# Substitutions in a minibinder against CutA

A tryptophan on a β-strand, lying near the target's N-terminal helix and a histidine-bearing loop, is the landmark of this site on CutA, a divalent-cation tolerance protein from Streptosporangiaceae.

Target sequence: MAIPTPDIAEQIISTLINNRLAAAAHLVGPITSVYWWRGEINRAEEWLLVVKTTAERFDELAGVIRELHPYEVPQIVAVPLVAGTADYLEWIRRETSPEPGV

Starting binder, 93 residues: SESPREFNTRMVDRQTDYFREMFGKDKNAVFEIVIRFLAALLDAEGLSDEELVERGGPLYFSFGLADPKTAKIYTARSEAEFDAAAAEIEANN

This is the structural model for those sequences.
């Protein structure tokens, strides 16, 4: 059985990309998370939205997520890219500039 | 008397402040942001606090922090764990 991609995730992606809040967005799912809960192993289905961005855009990006995410307070985790090919990292910086090239 | 929703809101605000403070020092720093969409919560408009806790469990009330120096991720499931992770990261930086 295929679990449909949440429509709101697509809306969030569109908003982030069109407003240059992210250079790229990757929607991964459906996935199964497996974890201990109440002394038992439990399973949950979810999607992960992974976006590439810069610190400059973080506040506005977080605001968009808070406004549009279907449940009031979604978890957001930021992880630094401590290394990468120079062209790729610079592309991310360029595409998340409020005035790309300008 | 803090409801589960009020607790979650306060902790996400703390998490957001953490990222702003720790990662915002270099405006051109590049990073990934991960946002989760739990299937059990997506189609359940108007969940009571009890239903939210039951359906979300540890996945909804999990708060991630990352060490800006090493990219190590900590997952906190309580305010005490959040405080401990933040303190460990601060000591490393």
């Amino acid at each position: 059985m295929a679990i449909p991609t949440p429509d709101i995730a697509e809306q969030i992606i569109s908003t982030l990309i069109n407003n240059r809040l992210a250079a790229a967005a990757h929607l991964v799912g459906p996935i199964t998370s497996v974890y201990w809960w109440r002394g038992e192993i439990n399973r949950a289905e979810e999607w992960l939205l992974v976006v590439k961005t810069t610190a400059e855009r973080f506040d506005e990006l977080a605001g968009v997520i808070r406004e549009l995410h279907p449940y009031e307070v979604p978890q957001i985790v930021a992880v630094p890219l401590v290394a990468g090919t120079a062209d790729y990292l610079e592309w991310i910086r360029r595409e998340t500039s409020p005035e790309p090239g300008v | 008397s803090e409801s589960p929703r009020e607790f979650n809101t306060r902790m996400v605000d703390r998490q957001t402040d953490y990222f702003r403070e720790m990662f915002g020092k270099d405006k051109n720093a590049v990073f990934e942001i991960v946002i989760r969409f739990l299937a059990a919560l997506l189609d359940a408009e108007g969940l009571s606090d009890e239903e939210l806790v039951e359906r979300g469990g540890p996945l909804y009330f999990s708060f991630g922090l990352a060490d800006p120096k090493t990219a190590k991720i900590y997952t906190a499931r309580s305010e005490a764990e959040f405080d401990a992770a933040a303190a460990e990261i601060e000591a490393n930086n």

All structures are computed, and the effect of each substitution is judged from the predicted complex, not measured.

The binder's first strand lies between target segments 47–53 and 77–81, pairing with both through backbone hydrogen bonds. Its first helix rests against the target's F58 and V73. Each trial alters the running best, initially the starting design.

## G57D

Binder G57 sits in a loop and only grazes the target's W37. The substitution is predicted to decrease affinity sharply, and no reliable complex emerges. That slight contact explains little, but the loop may need glycine's backbone freedom or lack room for a carboxylate.

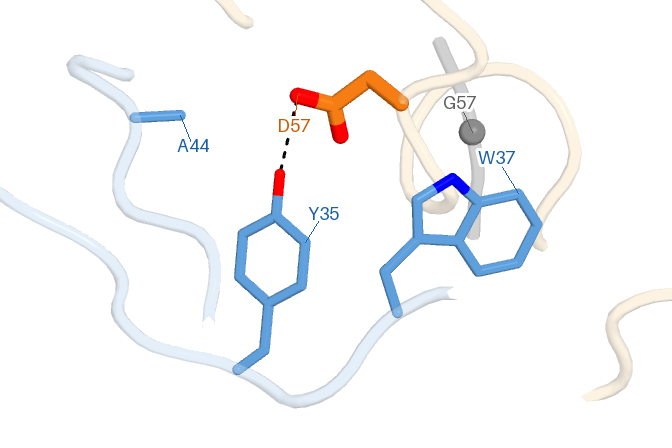
G57D near target Y35, W37 and A44, with the old side chain gray, the new one orange and target residues blue. The close-ups each come from a single predicted structure, whose polar contacts are dashed; the text goes by what most predictions agree on, which may be fewer bonds.

## N8I

Binder N8, in the first helix, lies against the target's V73 and hydrogen-bonds to its backbone. With N8I, the complex is expected to form much less readily. Isoleucine hardly reaches V73 and cannot make that bond, while binder R36 loses its backbone bonds to target H69 and Y71. The amide may help hold this target loop in position.

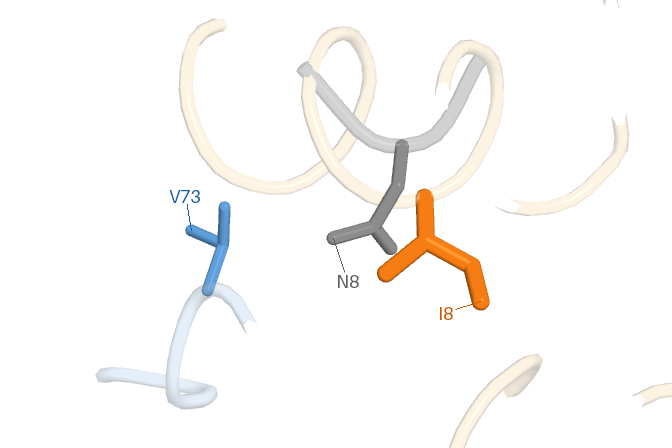
N8I beside target V73.

## R20N

Further along the helix, binder R20 forms a salt bridge with the target's D59. The predicted verdict on R20N is an impaired binder. Asparagine still hydrogen-bonds to D59, but a short, neutral amide is probably a poor replacement for arginine's reach and charge.

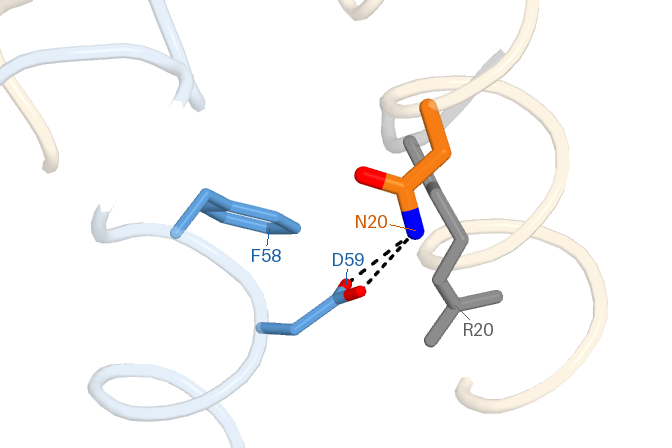
R20N with target F58 and D59.

## V30L

Binder V30, at the start of the first strand, pairs with the backbone of target L81 and nestles among L81, I92 and R93. With leucine here, modelled binding is severely compromised, and the binder finds no dependable placement. The space may suit only a compact side chain, and valine's β-branching also favors a strand.

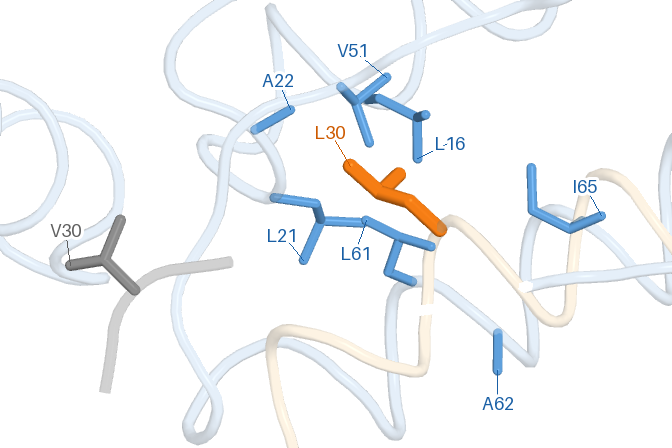
V30L laid onto the earlier design's pose, with target residues including L16, L21, V51 and L61.

## F31L

Binder F31 pairs with the backbone of target T53 and spreads its ring among T53, T54, A55, F58, A78 and P80. F31L is predicted to hinder binding greatly, leaving the arrangement of the chains uncertain. Leucine is also hydrophobic, but presumably cannot cover this broad surface.

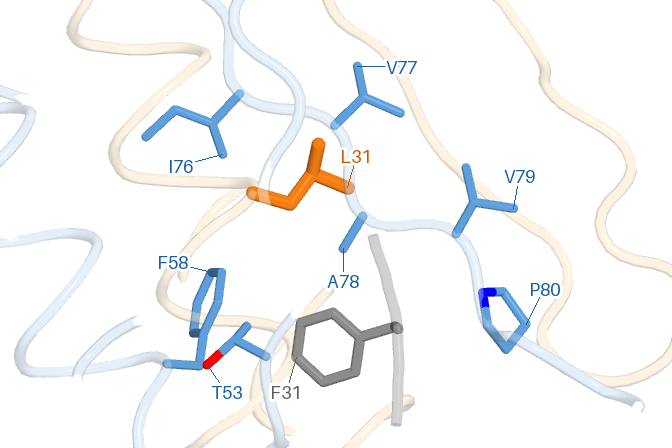
F31L laid onto the earlier design's pose, with target residues including T53, F58, A78 and P80.

## L38Q

At the far end of the strand, binder L38 touches the target's E46 and makes a backbone hydrogen bond to Y71. With L38Q, the modelled complex seems more loosely bound. Glutamine keeps both contacts and adds target A44, but binder N8 and R36 lose hydrogen bonds to target V73 and Y71, respectively. A flexible polar side chain may support this end of the strand less well.

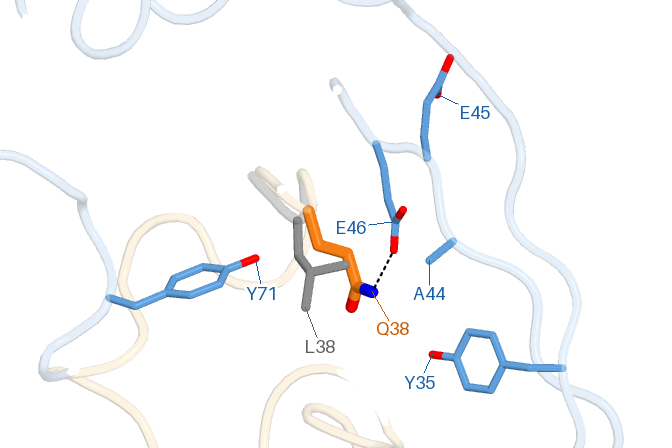
L38Q with target residues including A44, E46 and Y71.

## K27L

Binder K27 lies in the loop before the first strand and has no lasting contact with the target. The change decreases predicted affinity steeply, and no trustworthy complex results. The contacts do not explain this, although a hydrophobic residue might disturb the turn into the strand.

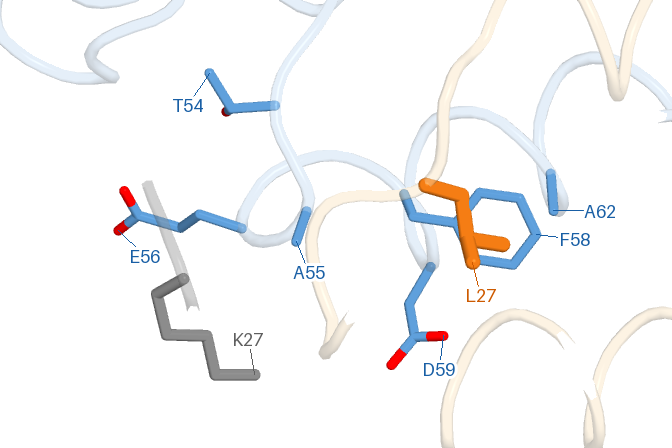
K27L laid onto the earlier design's pose, with target residues including A55, E56 and D59.

## A71G

Binder A71, in the third strand, rests its methyl group on the target's P80. If it becomes glycine, the complex is predicted to form less readily. The contact disappears, and distant binder residues F37 and L42 leave target P70. Glycine probably costs both a small, close fit and some strand rigidity.

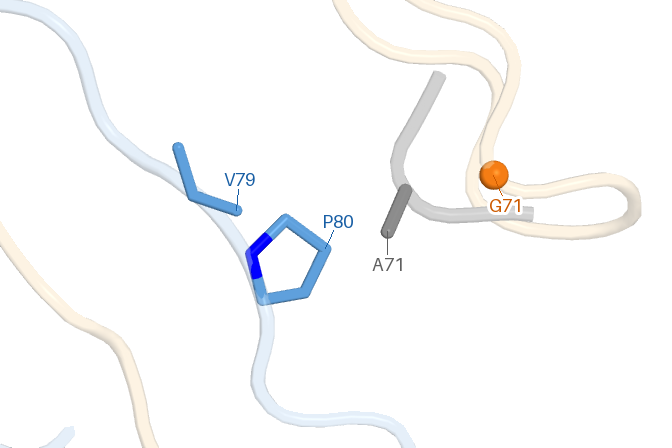
A71G with target V79 and P80.

## L38I

Binder L38, beside target E46 and backbone-bonded to Y71, is now replaced by its isomer. The computed verdict is an improved binder, and L38I becomes the running best. Isoleucine keeps the Y71 bond but gives up E46, against which binder R36 now lies. Binder I33 also gains target I76, and binder L59 gains S33. Since glutamine touches more here yet fares worse, the benefit may come from a β-branched, nonpolar residue steadying the strand.

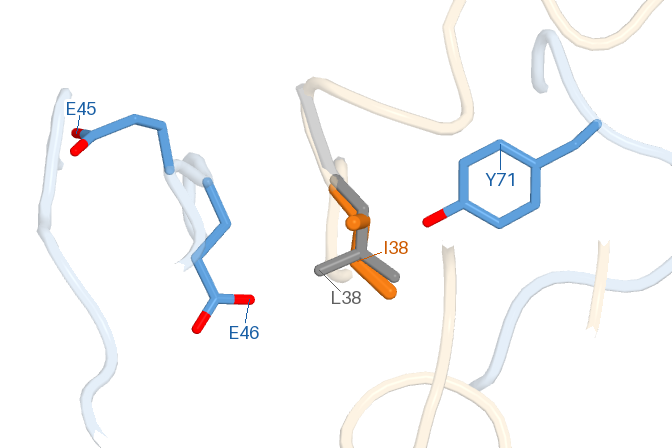
L38I with target E45, E46 and Y71.

## F37W

Binder F37 pairs with the backbone of the landmark tryptophan, target W47, and fills a pocket lined by A9, I12, W47, L49, H69 and P70. In the L38I background, F37W is expected to compromise binding badly. The indole retains I12, W47 and L49 but loses A9, H69 and P70, and binder R36 loses its backbone bonds to target H69 and Y71. The larger ring seems to displace the loop forming one wall of the pocket.

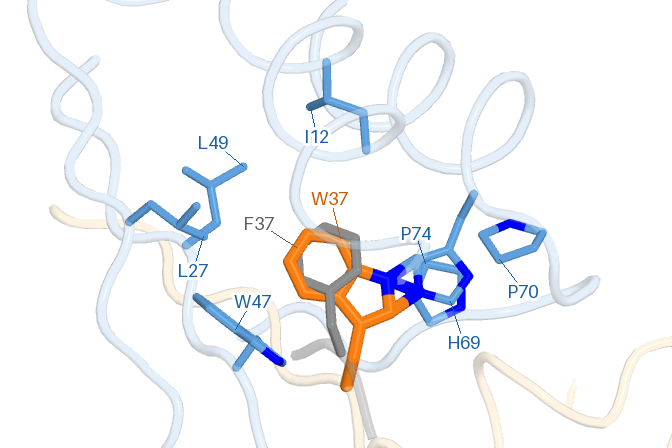
F37W with target residues including I12, W47, L49, H69 and P70.

## F37Y

This substitution adds just a hydroxyl to binder F37 in the same pocket. It strongly hinders predicted binding. Tyrosine keeps most of the pocket contacts but loses target P70, and binder A39 parts from target W47. The pocket probably has little spare room, and burying a hydroxyl there may carry a further cost.

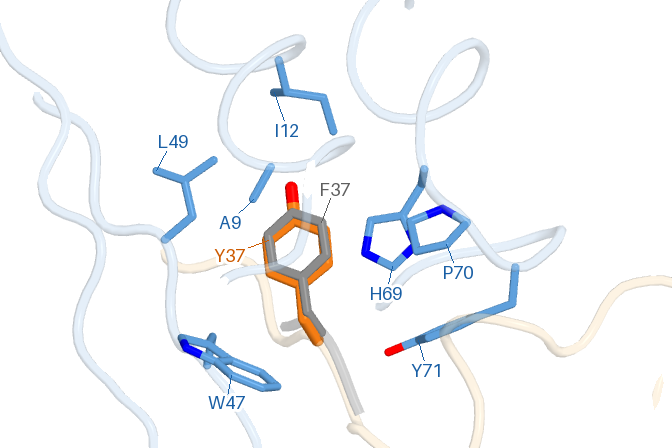
F37Y with target residues including A9, I12, W47, H69 and P70.

## A71M

Here binder A71, against target P80, receives a long side chain. The modelled complex seems far more loosely bound. Methionine keeps P80 and reaches V82, but binder F19 and F23 lose target V77 and A78, respectively, and the salt bridge from binder R5 to target E72 breaks. The added bulk may shift the helix. Together with A71G, this suggests a gap sized for a methyl group.

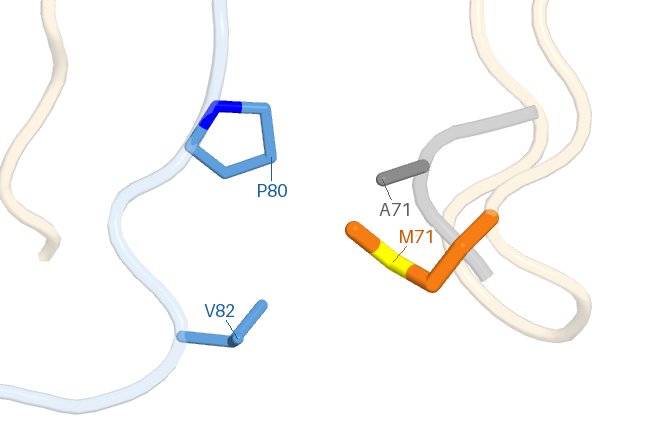
A71M with target P80 and V82, the old binder laid onto the new pose.

## L59A

Binder L59, in a loop, leans on the target's S33 and Y35. Shortening it to alanine decreases predicted affinity. Both contacts vanish, and although the backbone gains a hydrogen bond to target Q75, this apparently cannot make up for the lost side-chain surface.

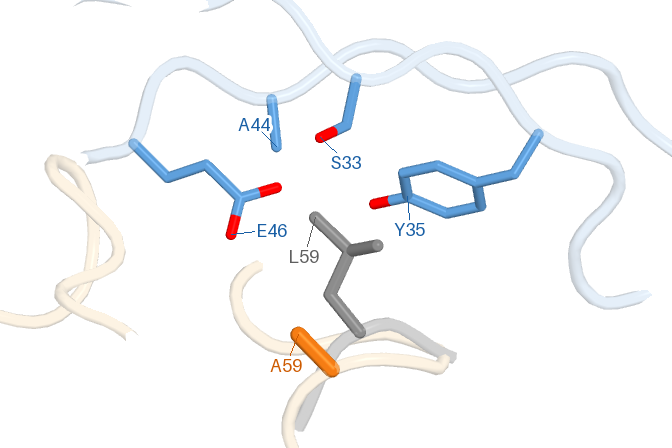
L59A with target S33, Y35, A44 and E46.

## T9I

In the running best, binder T9 in the first helix touches the target's V73. With T9I, the complex is expected to form less readily. Isoleucine makes no consistent target contact, and binder Y60 and F63 lose target Y71 and Q75, respectively. As with N8I, a more hydrophobic residue fails to improve the fit against V73, perhaps because the helix must shift to accommodate it.

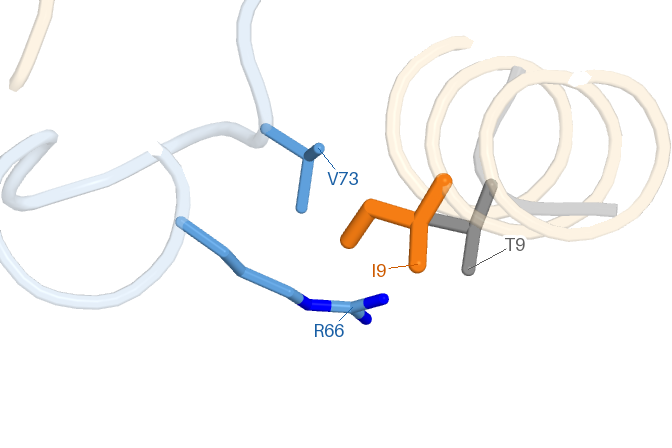
T9I with target R66 and V73.

## V34L

Binder V34, midway along the first strand, meets the target in the running best only through backbone pairing with V77. The predicted verdict on V34L is a severely impaired binder with no credible docking position. No lost side-chain contact accounts for this. As at position 30, replacing valine with leucine may crowd the strand or weaken its extended shape.

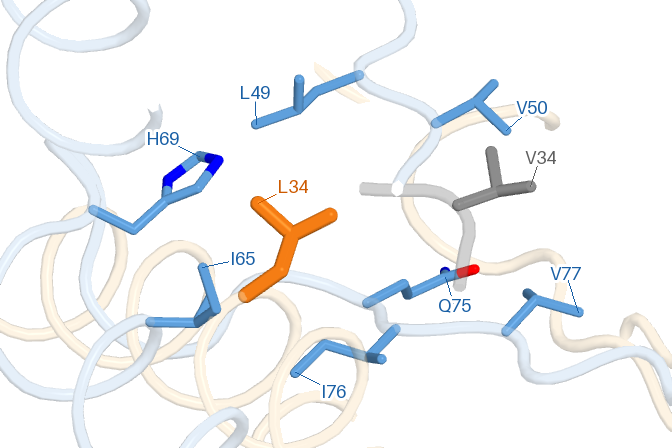
V34L laid onto the earlier design's pose, with target residues including L49, V50, I76 and V77.

## L59Y

Binder L59, against target S33 and Y35, now becomes aromatic. Binding is predicted to improve, and L38I+L59Y becomes the running best. Tyrosine leaves those partners to lie against target Y71 and Q75. Its backbone hydrogen-bonds to Q75, and its hydroxyl bonds to that residue's backbone. Alanine also gains a backbone bond here yet fares worse, so the ring and hydroxyl are the likelier source of the benefit.

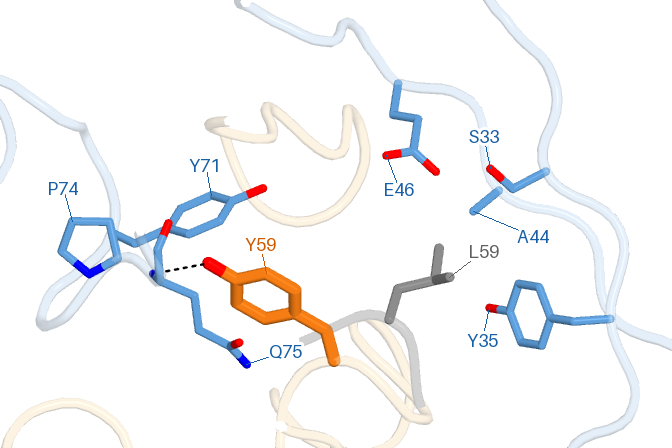
L59Y with target residues including S33, Y35, Y71 and Q75.

## F37R

In the L38I+L59Y background, binder F37 still fills the pocket between target I12, W47, L49 and P70. F37R hinders predicted binding drastically, and no well-defined complex is obtained. Arginine would remove the ring and bring a charge into largely nonpolar surroundings, which fits the pocket's apparent preference for phenylalanine.

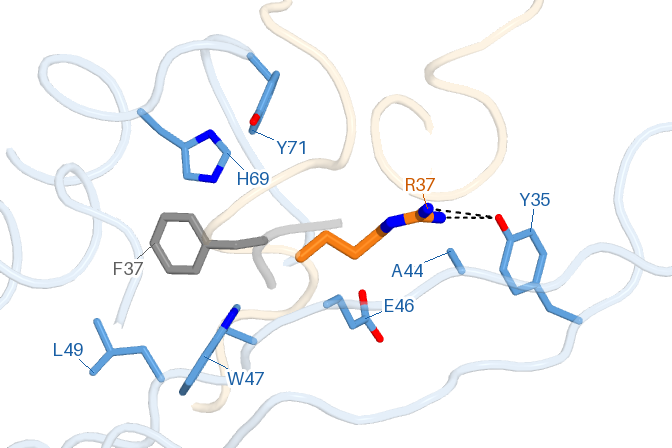
F37R with target residues including W47, L49, H69 and Y71.

## The resulting design

The overall best is L38I+L59Y, whose interface is modelled with confidence and whose predicted binding is far better than that of the starting design.

Final sequence: SESPREFNTRMVDRQTDYFREMFGKDKNAVFEIVIRFIAALLDAEGLSDEELVERGGPYYFSFGLADPKTAKIYTARSEAEFDAAAAEIEANN

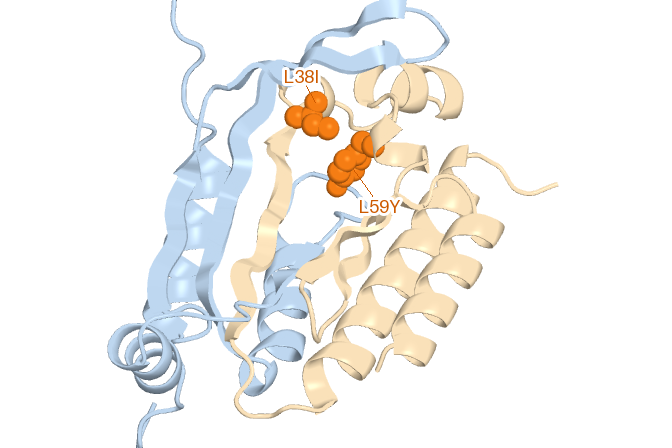
The whole final complex, with the target pale blue, the binder pale orange and the side chains that differ from the start shown as orange spheres.

## What this target wants from a binder

The predictions favor a strand, binder residues 30–38, paired with the target along both edges and carrying closely fitted side chains. They prefer valine to leucine at 30 and 34, isoleucine at 38, and phenylalanine both at 31 and in the pocket beside target W47 at 37.

Around this strand, they favor arginine at binder position 20 for target D59, the small polar N8 and T9 near target V73, alanine at 71 against target P80, and tyrosine at 59 to engage target Y71 and Q75. Binder G57 and K27 are best retained despite making little or no contact.

The changes they disfavor are extra bulk, polarity or charge at 37, smaller side chains at 31 and 59, a larger or smaller one at 71, and added hydrophobicity at 8, 9 or 27.